# Tuning a minibinder against glutaredoxin-related protein

Target, glutaredoxin-related protein: MYTIYGYLPEVQKCINCDSAKRLCTAKGKEFKFISIASGVNENGPIWTPEFHSLLAKLGKTSPAGISLPVIFKGETLIGGFHELRQDIALSK

Starting binder: SIREIIRIMEDMFKIIDDIIFEDDDIIAEEPGTEAGERAKRILRRFLRFREELMREYYFADWLERQLA

Predicted complex (target, then binder):
Amino acid sequence: MYTIYGYLPEVQKCINCDSAKRLCTAKGKEFKFISIASGVNENGPIWTPEFHSLLAKLGKTSPAGISLPVIFKGETLIGGFHELRQDIALSK
Amino acid sequence: SIREIIRIMEDMFKIIDDIIFEDDDIIAEEPGTEAGERAKRILRRFLRFREELMREYYFADWLERQLA
Repeated sequence: MYTIYGYLPEVQKCINCDSAKRLCTAKGKEFKFISIASGVNENGPIWTPEFHSLLAKLGKTSPAGISLPVIFKGETLIGGFHELRQDIALSK
Repeated sequence: SIREIIRIMEDMFKIIDDIIFEDDDIIAEEPGTEAGERAKRILRRFLRFREELMREYYFADWLERQLA
């Protein structure tokens, strides 16, 4: 099972977040999508508690340098959209 | 308008996604071939360009709405 952290499109557009969900659906892979923000204001994204948990898992204290989506297989960080594509293709 | 351009691009990229997903499966059937590794590099570069391009268009659309 994959866990995809990213933006929901109604919060902020993210082409690779949408493609990752589409890939899992197209290949019949079970996945969970977690939005890192609940909205956007004049100061930027309104971060969710799940995003803070993600930062802790990544060993980070801020969102700087994080490319979305961030994808886990079980508890293992596999990376982003490119790594998801490779993992799914190899998991026939 | 910027919004219309974005819509057209998103529809196009949805179609391209299907092609990329099929190509990924084909490449995985013959791992380590020169052609397969080259295809992987080309797709990675294309998808990076797509990500950067769409980020710019989404930002431009957001700016247009703020100035309206």

Every structure and binding effect here is computed, not measured.

## Trial 1

Q: What does D24S+D25L+R50K do to the starting binder?

A: The modelled interaction gets weaker. Binder Asp24 and Asp25 give up salt bridges to target Arg85 and Lys27, while Lys50 lacks arginine's hydrogen bonds to target Asn16 and Ser19. The binder docks differently, with its Leu25 against target Trp47, Pro63 and Ala64.

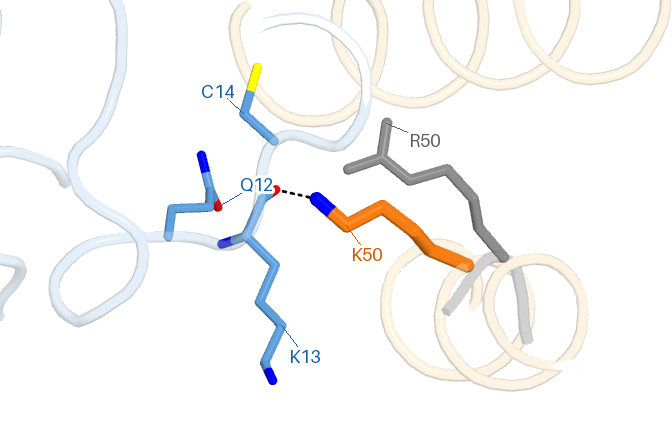
R50K near target Gln12, Lys13 and Cys14, with the old side chain gray, the new orange and the target blue. Dashes in these pictures mark polar contacts in a single prediction; the text goes by what most predictions agree on, which may be fewer bonds.

## Trial 2

Q: How does F21M+R44L+L47S fare?

A: It ranks far lower, with no reliable placement. In the parent sequence, Phe21 rests on target Arg22 and Leu23, Arg44 on target His82, and Leu47 on target Phe81, His82 and Arg85. Losing an aromatic ring and a leucine may undermine this packing.

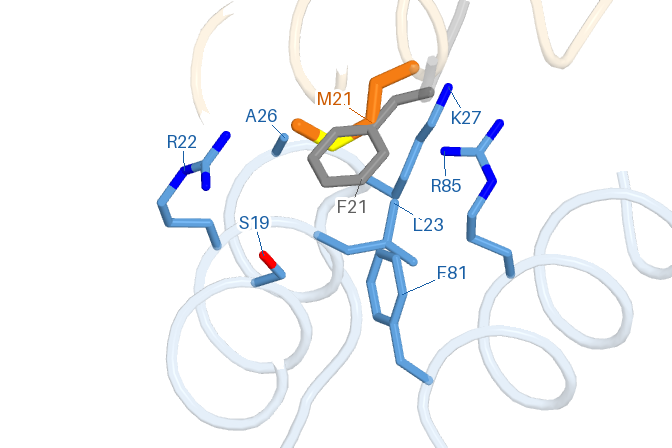
F21M near target Arg22, Leu23 and Phe81.

## Trial 3

Q: What about the charge reversals E4R+E37R?

A: They are predicted to diminish binding. Neither position holds a lasting target contact before or after, so contacts do not explain the result.

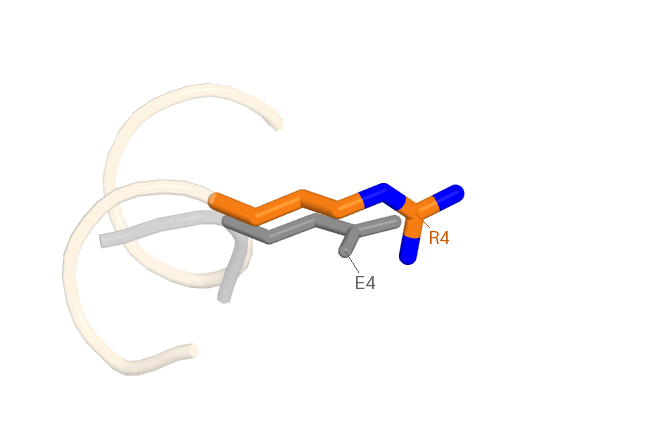
E4R, with no target residue close enough to draw.

## Trial 4

Q: Where does I20E+A28V+E64A land?

A: Far below the parent sequence, without a convincing complex. Binder Ile20 originally grazes target Arg85, Ala28 sits against target Ala89, and binder Glu64 has no steady partner. New charge at 20 or extra bulk at 28 could be responsible.

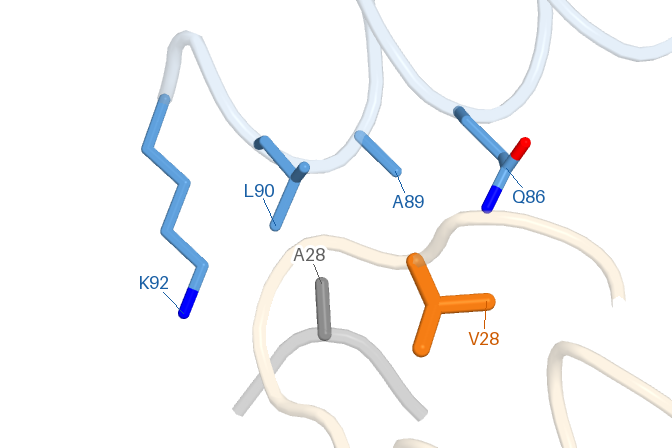
A28V overlaid on the parent's pose, near target Gln86 and Ala89.

## Trial 5

Q: What happens with I20E+R44M+E51K?

A: The modelled interaction gets much weaker, and docking becomes uncertain. The swaps replace binder Arg44, which meets target His82, and reverse a charge beside target Ile15 and Asn16. I20E recurs, making it a suspect, though never in isolation.

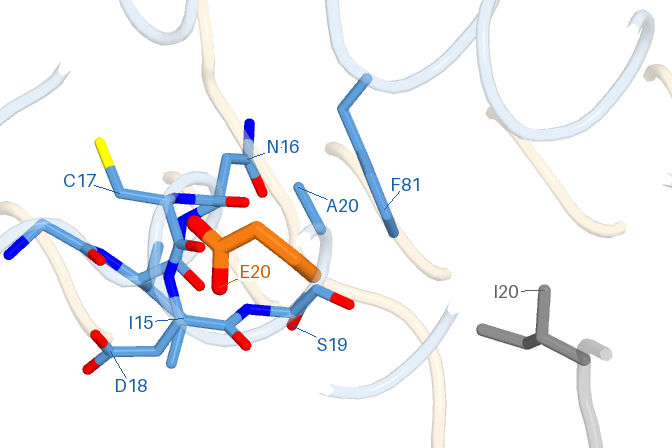
I20E overlaid on the parent's pose, with target Ile15, Ser19 and Phe81.

## Trial 6

Q: How does D24A+R44Q+L47Y compare?

A: It ranks about level, so the parent sequence stays. Position 24 loses its salt bridge to target Arg85, and position 44 leaves target His82. Tyr47 still covers target Phe81 and Arg85, and binder Ile20 and Leu43 settle against that arginine, perhaps compensating.

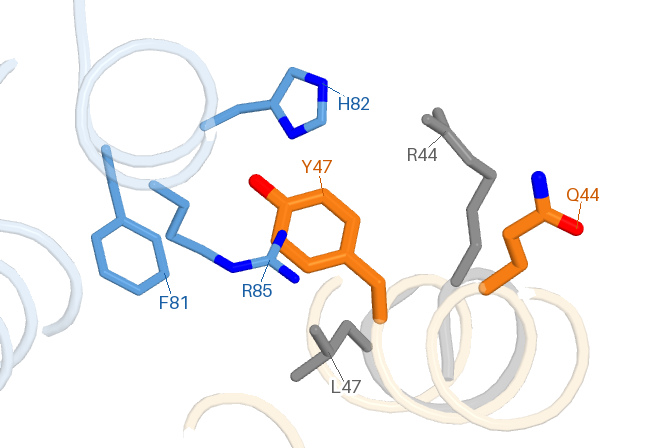
L47Y+R44Q near target Phe81, His82 and Arg85.

## Trial 7

Q: What comes of K14Y+F21W+Y58L?

A: It is predicted to boost binding and becomes the parent sequence. Tyr14 keeps lysine's packing against target Arg22 without the like charge. Trp21 extends phenylalanine's reach to target Ala26 and Phe81, while Leu58 lets go of target Lys13. This trial alone cannot show which swap helps.

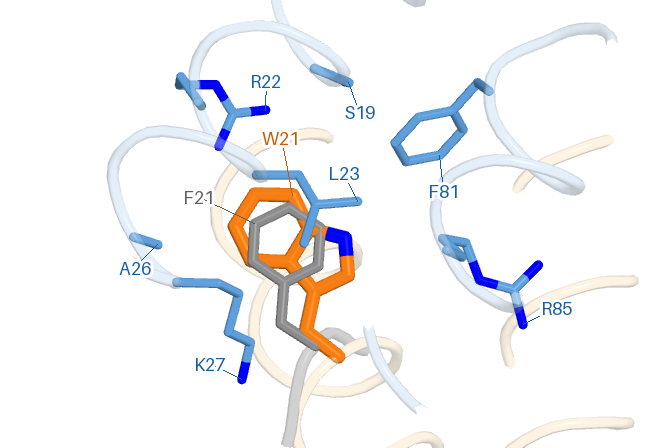
F21W among target Arg22, Leu23, Ala26 and Phe81.

## Trial 8

Q: What is the effect of W21F+A28V+R38T?

A: It scores far below the parent sequence and finds no dependable pose. Binder position 21 gets a smaller ring, and binder Arg38 has no steady contact to lose. Branched Val28, now in a second poor variant, may crowd target Ala89 where alanine fits.

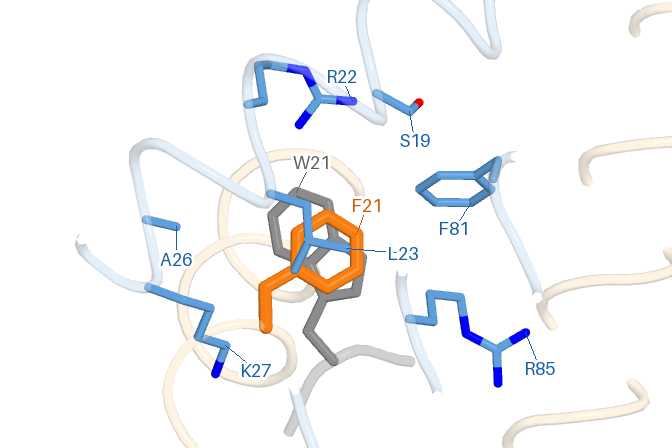
W21F overlaid on the parent's pose, near target Leu23 and Phe81.

## Trial 9

Q: How does the binder respond to D17A+L47V+R50K?

A: Predicted binding falls sharply, leaving the placement unresolved. In the parent sequence, Asp17 bonds to target Ser19 and Arg22, and Arg50 to target Asn16 and Ser19, while Leu47 only brushes the target. Alanine and lysine probably cannot sustain that polar network.

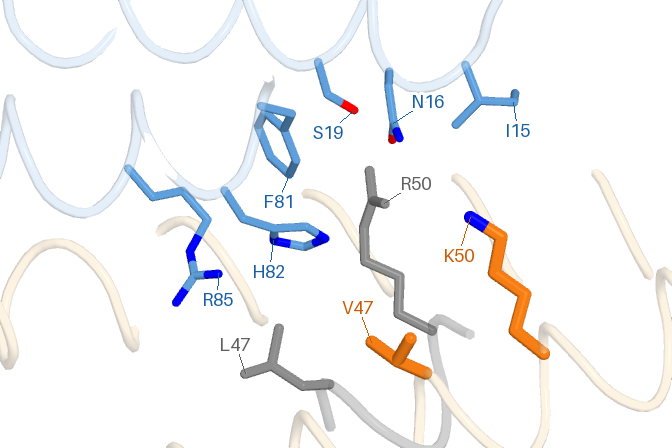
R50K+L47V overlaid on the parent's pose, near target Asn16, Ser19 and His82.

## Trial 10

Q: Where does D24Y+A28Y+Y57Q rank?

A: Lower, with a shifted pose. Tyr24 lies against target Arg85 but cannot form aspartate's salt bridge. Bulky Tyr28 loses alanine's fit with target Ala89, and Gln57 drops tyrosine's contact with target Ile15.

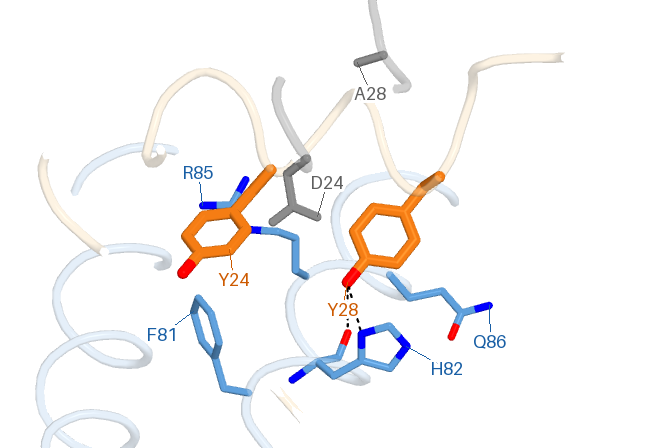
D24Y+A28Y near target His82, Arg85 and Gln86.

## Trial 11

Q: What follows from F13A+Y14D+D25Q?

A: The modelled interaction gets far weaker. Asp14 gains a salt bridge to target Arg22, but Ala13 hardly reaches target Ile15, which phenylalanine covered. Neutral Gln25 also forfeits salt bridges to target Lys27 and Lys92. The losses apparently outweigh the gain.

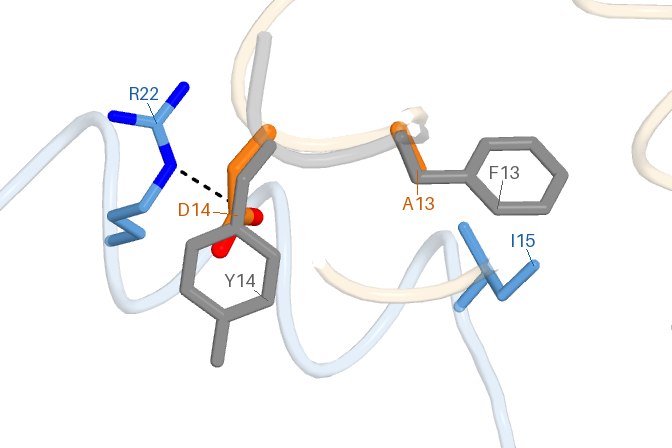
Y14D+F13A with target Ile15 and Arg22.

## Trial 12

Q: How does E10W+W21M+L47S perform?

A: It ranks much lower. Trp10 spreads beyond target Lys13 to Cys14, Ile15 and Asp18, but Met21 loses target Arg22 and Phe81, and Ser47 only skims the target. Binder Asp17 also loses its salt bridge. As in trial 2, methionine may be a poor substitute for a ring.

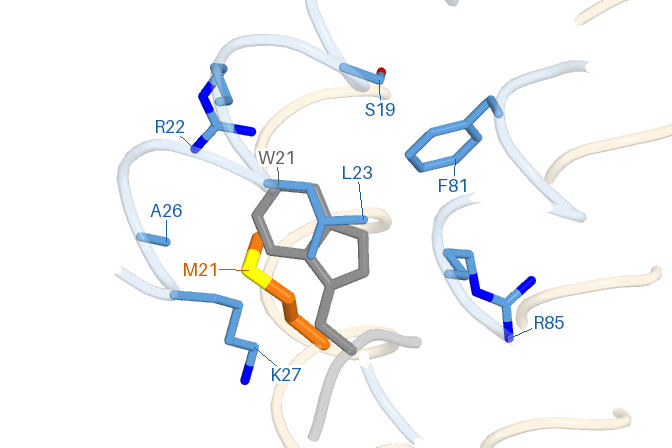
W21M near target Leu23, Ala26 and Lys27.

## Trial 13

Q: What does Y14K+W21F do?

A: It scores above the parent sequence and replaces it. Lys14 still leans on target Arg22. Phe21 keeps target Arg22, Leu23 and Phe81 and adds a backbone hydrogen bond to target Lys27, while binder Leu47 regains target Arg85.

Only Y58L now differs from the start, so it appears to account for trial 7's gain, although its own contacts do not show why.

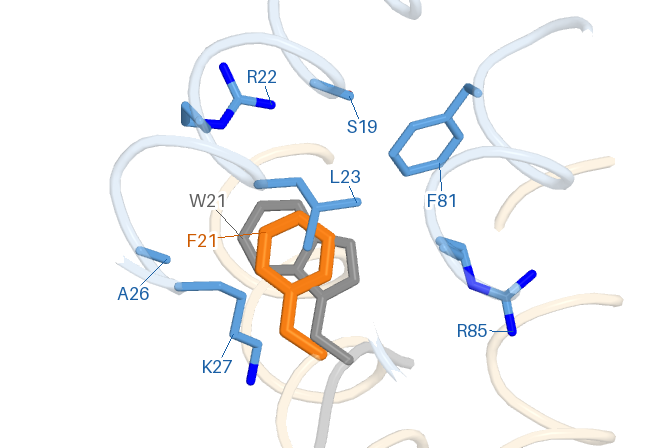
W21F among target Arg22, Leu23, Lys27 and Phe81.

## Trial 14

Q: What about F13L+I20W+R50Y?

A: It is predicted to diminish binding greatly, and no trustworthy pose emerges. The swaps alter the binder's partners for target Ile15 and Arg85 and remove the arginine bonded to target Asn16 and Ser19. Any of these could matter.

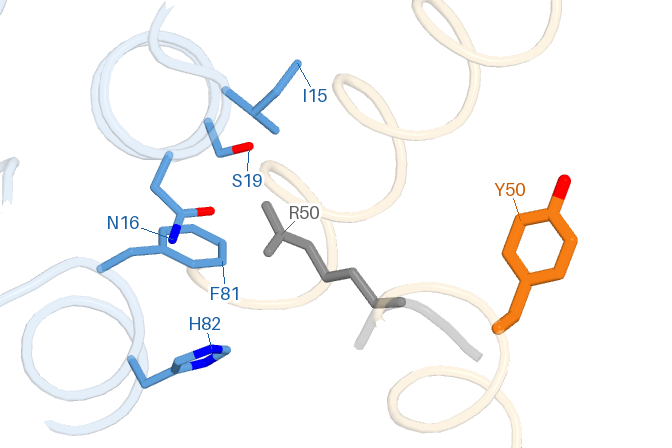
R50Y overlaid on the parent's pose, near target Asn16, Ser19 and Phe81.

## Trial 15

Q: How does D25E+M54K+L58Y fare?

A: The modelled interaction gets stronger, making this the parent sequence. Where Asp25 paired with target Lys27, the longer Glu25 forms salt bridges and packs with both target Lys27 and Lys92. Lys54 retains methionine's contact with target Ile15. Unlike leucine, Tyr58 rests on target Lys13 and Ile15, hydrogen bonding to the latter's backbone. Binder Tyr57 and Asp61 also reach target Lys13, so either end of the interface may contribute.

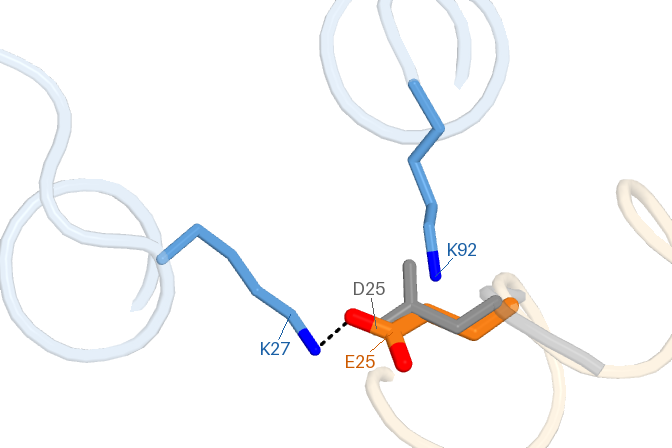
D25E with target Lys27 and Lys92.

## Trial 16

Q: Where does I5T+I8T+I20L land?

A: Far below the parent sequence, with no settled docking. Leu20 reshapes a side chain that lay against target Arg85. Binder Ile5 and Ile8 have no lasting target contacts, but threonines there might destabilize the helix.

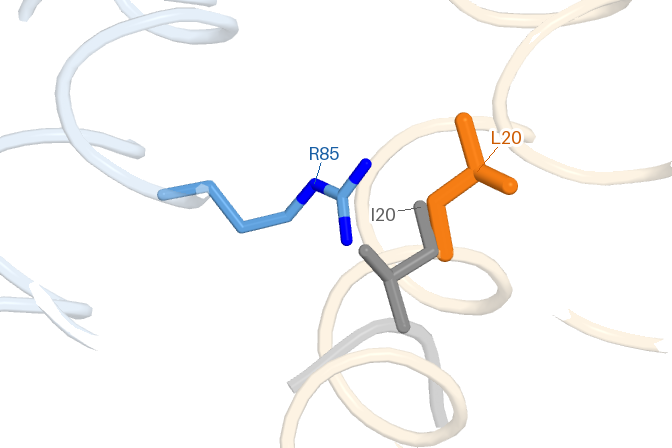
I20L with target Arg85.

## Trial 17

Q: What happens with I20L+T33S+K54M?

A: It ranks far lower. Leu20 loses isoleucine's contact with target Arg85, whereas Met54 still meets target Ile15 and binder loop position 33 remains unengaged. With trial 16, this suggests that isoleucine's shape matters, though losing binder Lys54 may also count.

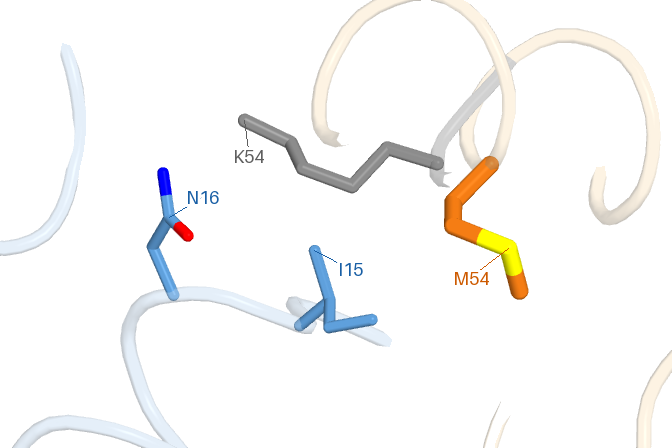
K54M near target Ile15 and Asn16.

## What this target wants

The best design comes from trial 15: SIREIIRIMEDMFKIIDDIIFEDDEIIAEEPGTEAGERAKRILRRFLRFREELKREYYFADWLERQLA

It ranks far above the start, yet differs only by D25E+M54K, a pair whose separate contributions are unknown.

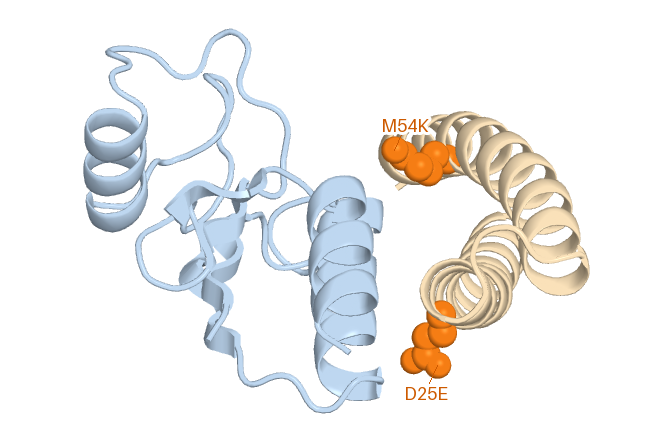
The final complex, with the target pale blue, the binder pale orange and the side chains changed from the start as orange spheres.

On the binder's first helix, the predictions favor acids facing the target's basic residues: Glu10 for target Lys13, Asp17 for target Arg22, and Glu25 for target Lys27 and Lys92. Binder Asp24 pairs with target Arg85 but seems replaceable. Between these charges, they favor hydrophobic packing: Phe13 on target Ile15, Ile20 on target Arg85, and Phe21 on target Arg22, Leu23 and Phe81. Small Ala28 suits target Ala89.

On the second helix, they favor Arg50 for hydrogen bonds to target Asn16 and Ser19, and leucine or possibly tyrosine at 47 beside target Arg85. Binder Lys54, Tyr57 and Tyr58 cover the target's Lys13 and Ile15 patch.

The predictions disfavor replacing binder Ile20 or Arg50, methionine at 21, an uncharged residue at 25, enlarging 28 and shrinking 47. Each of these warnings is inferred from combined swaps.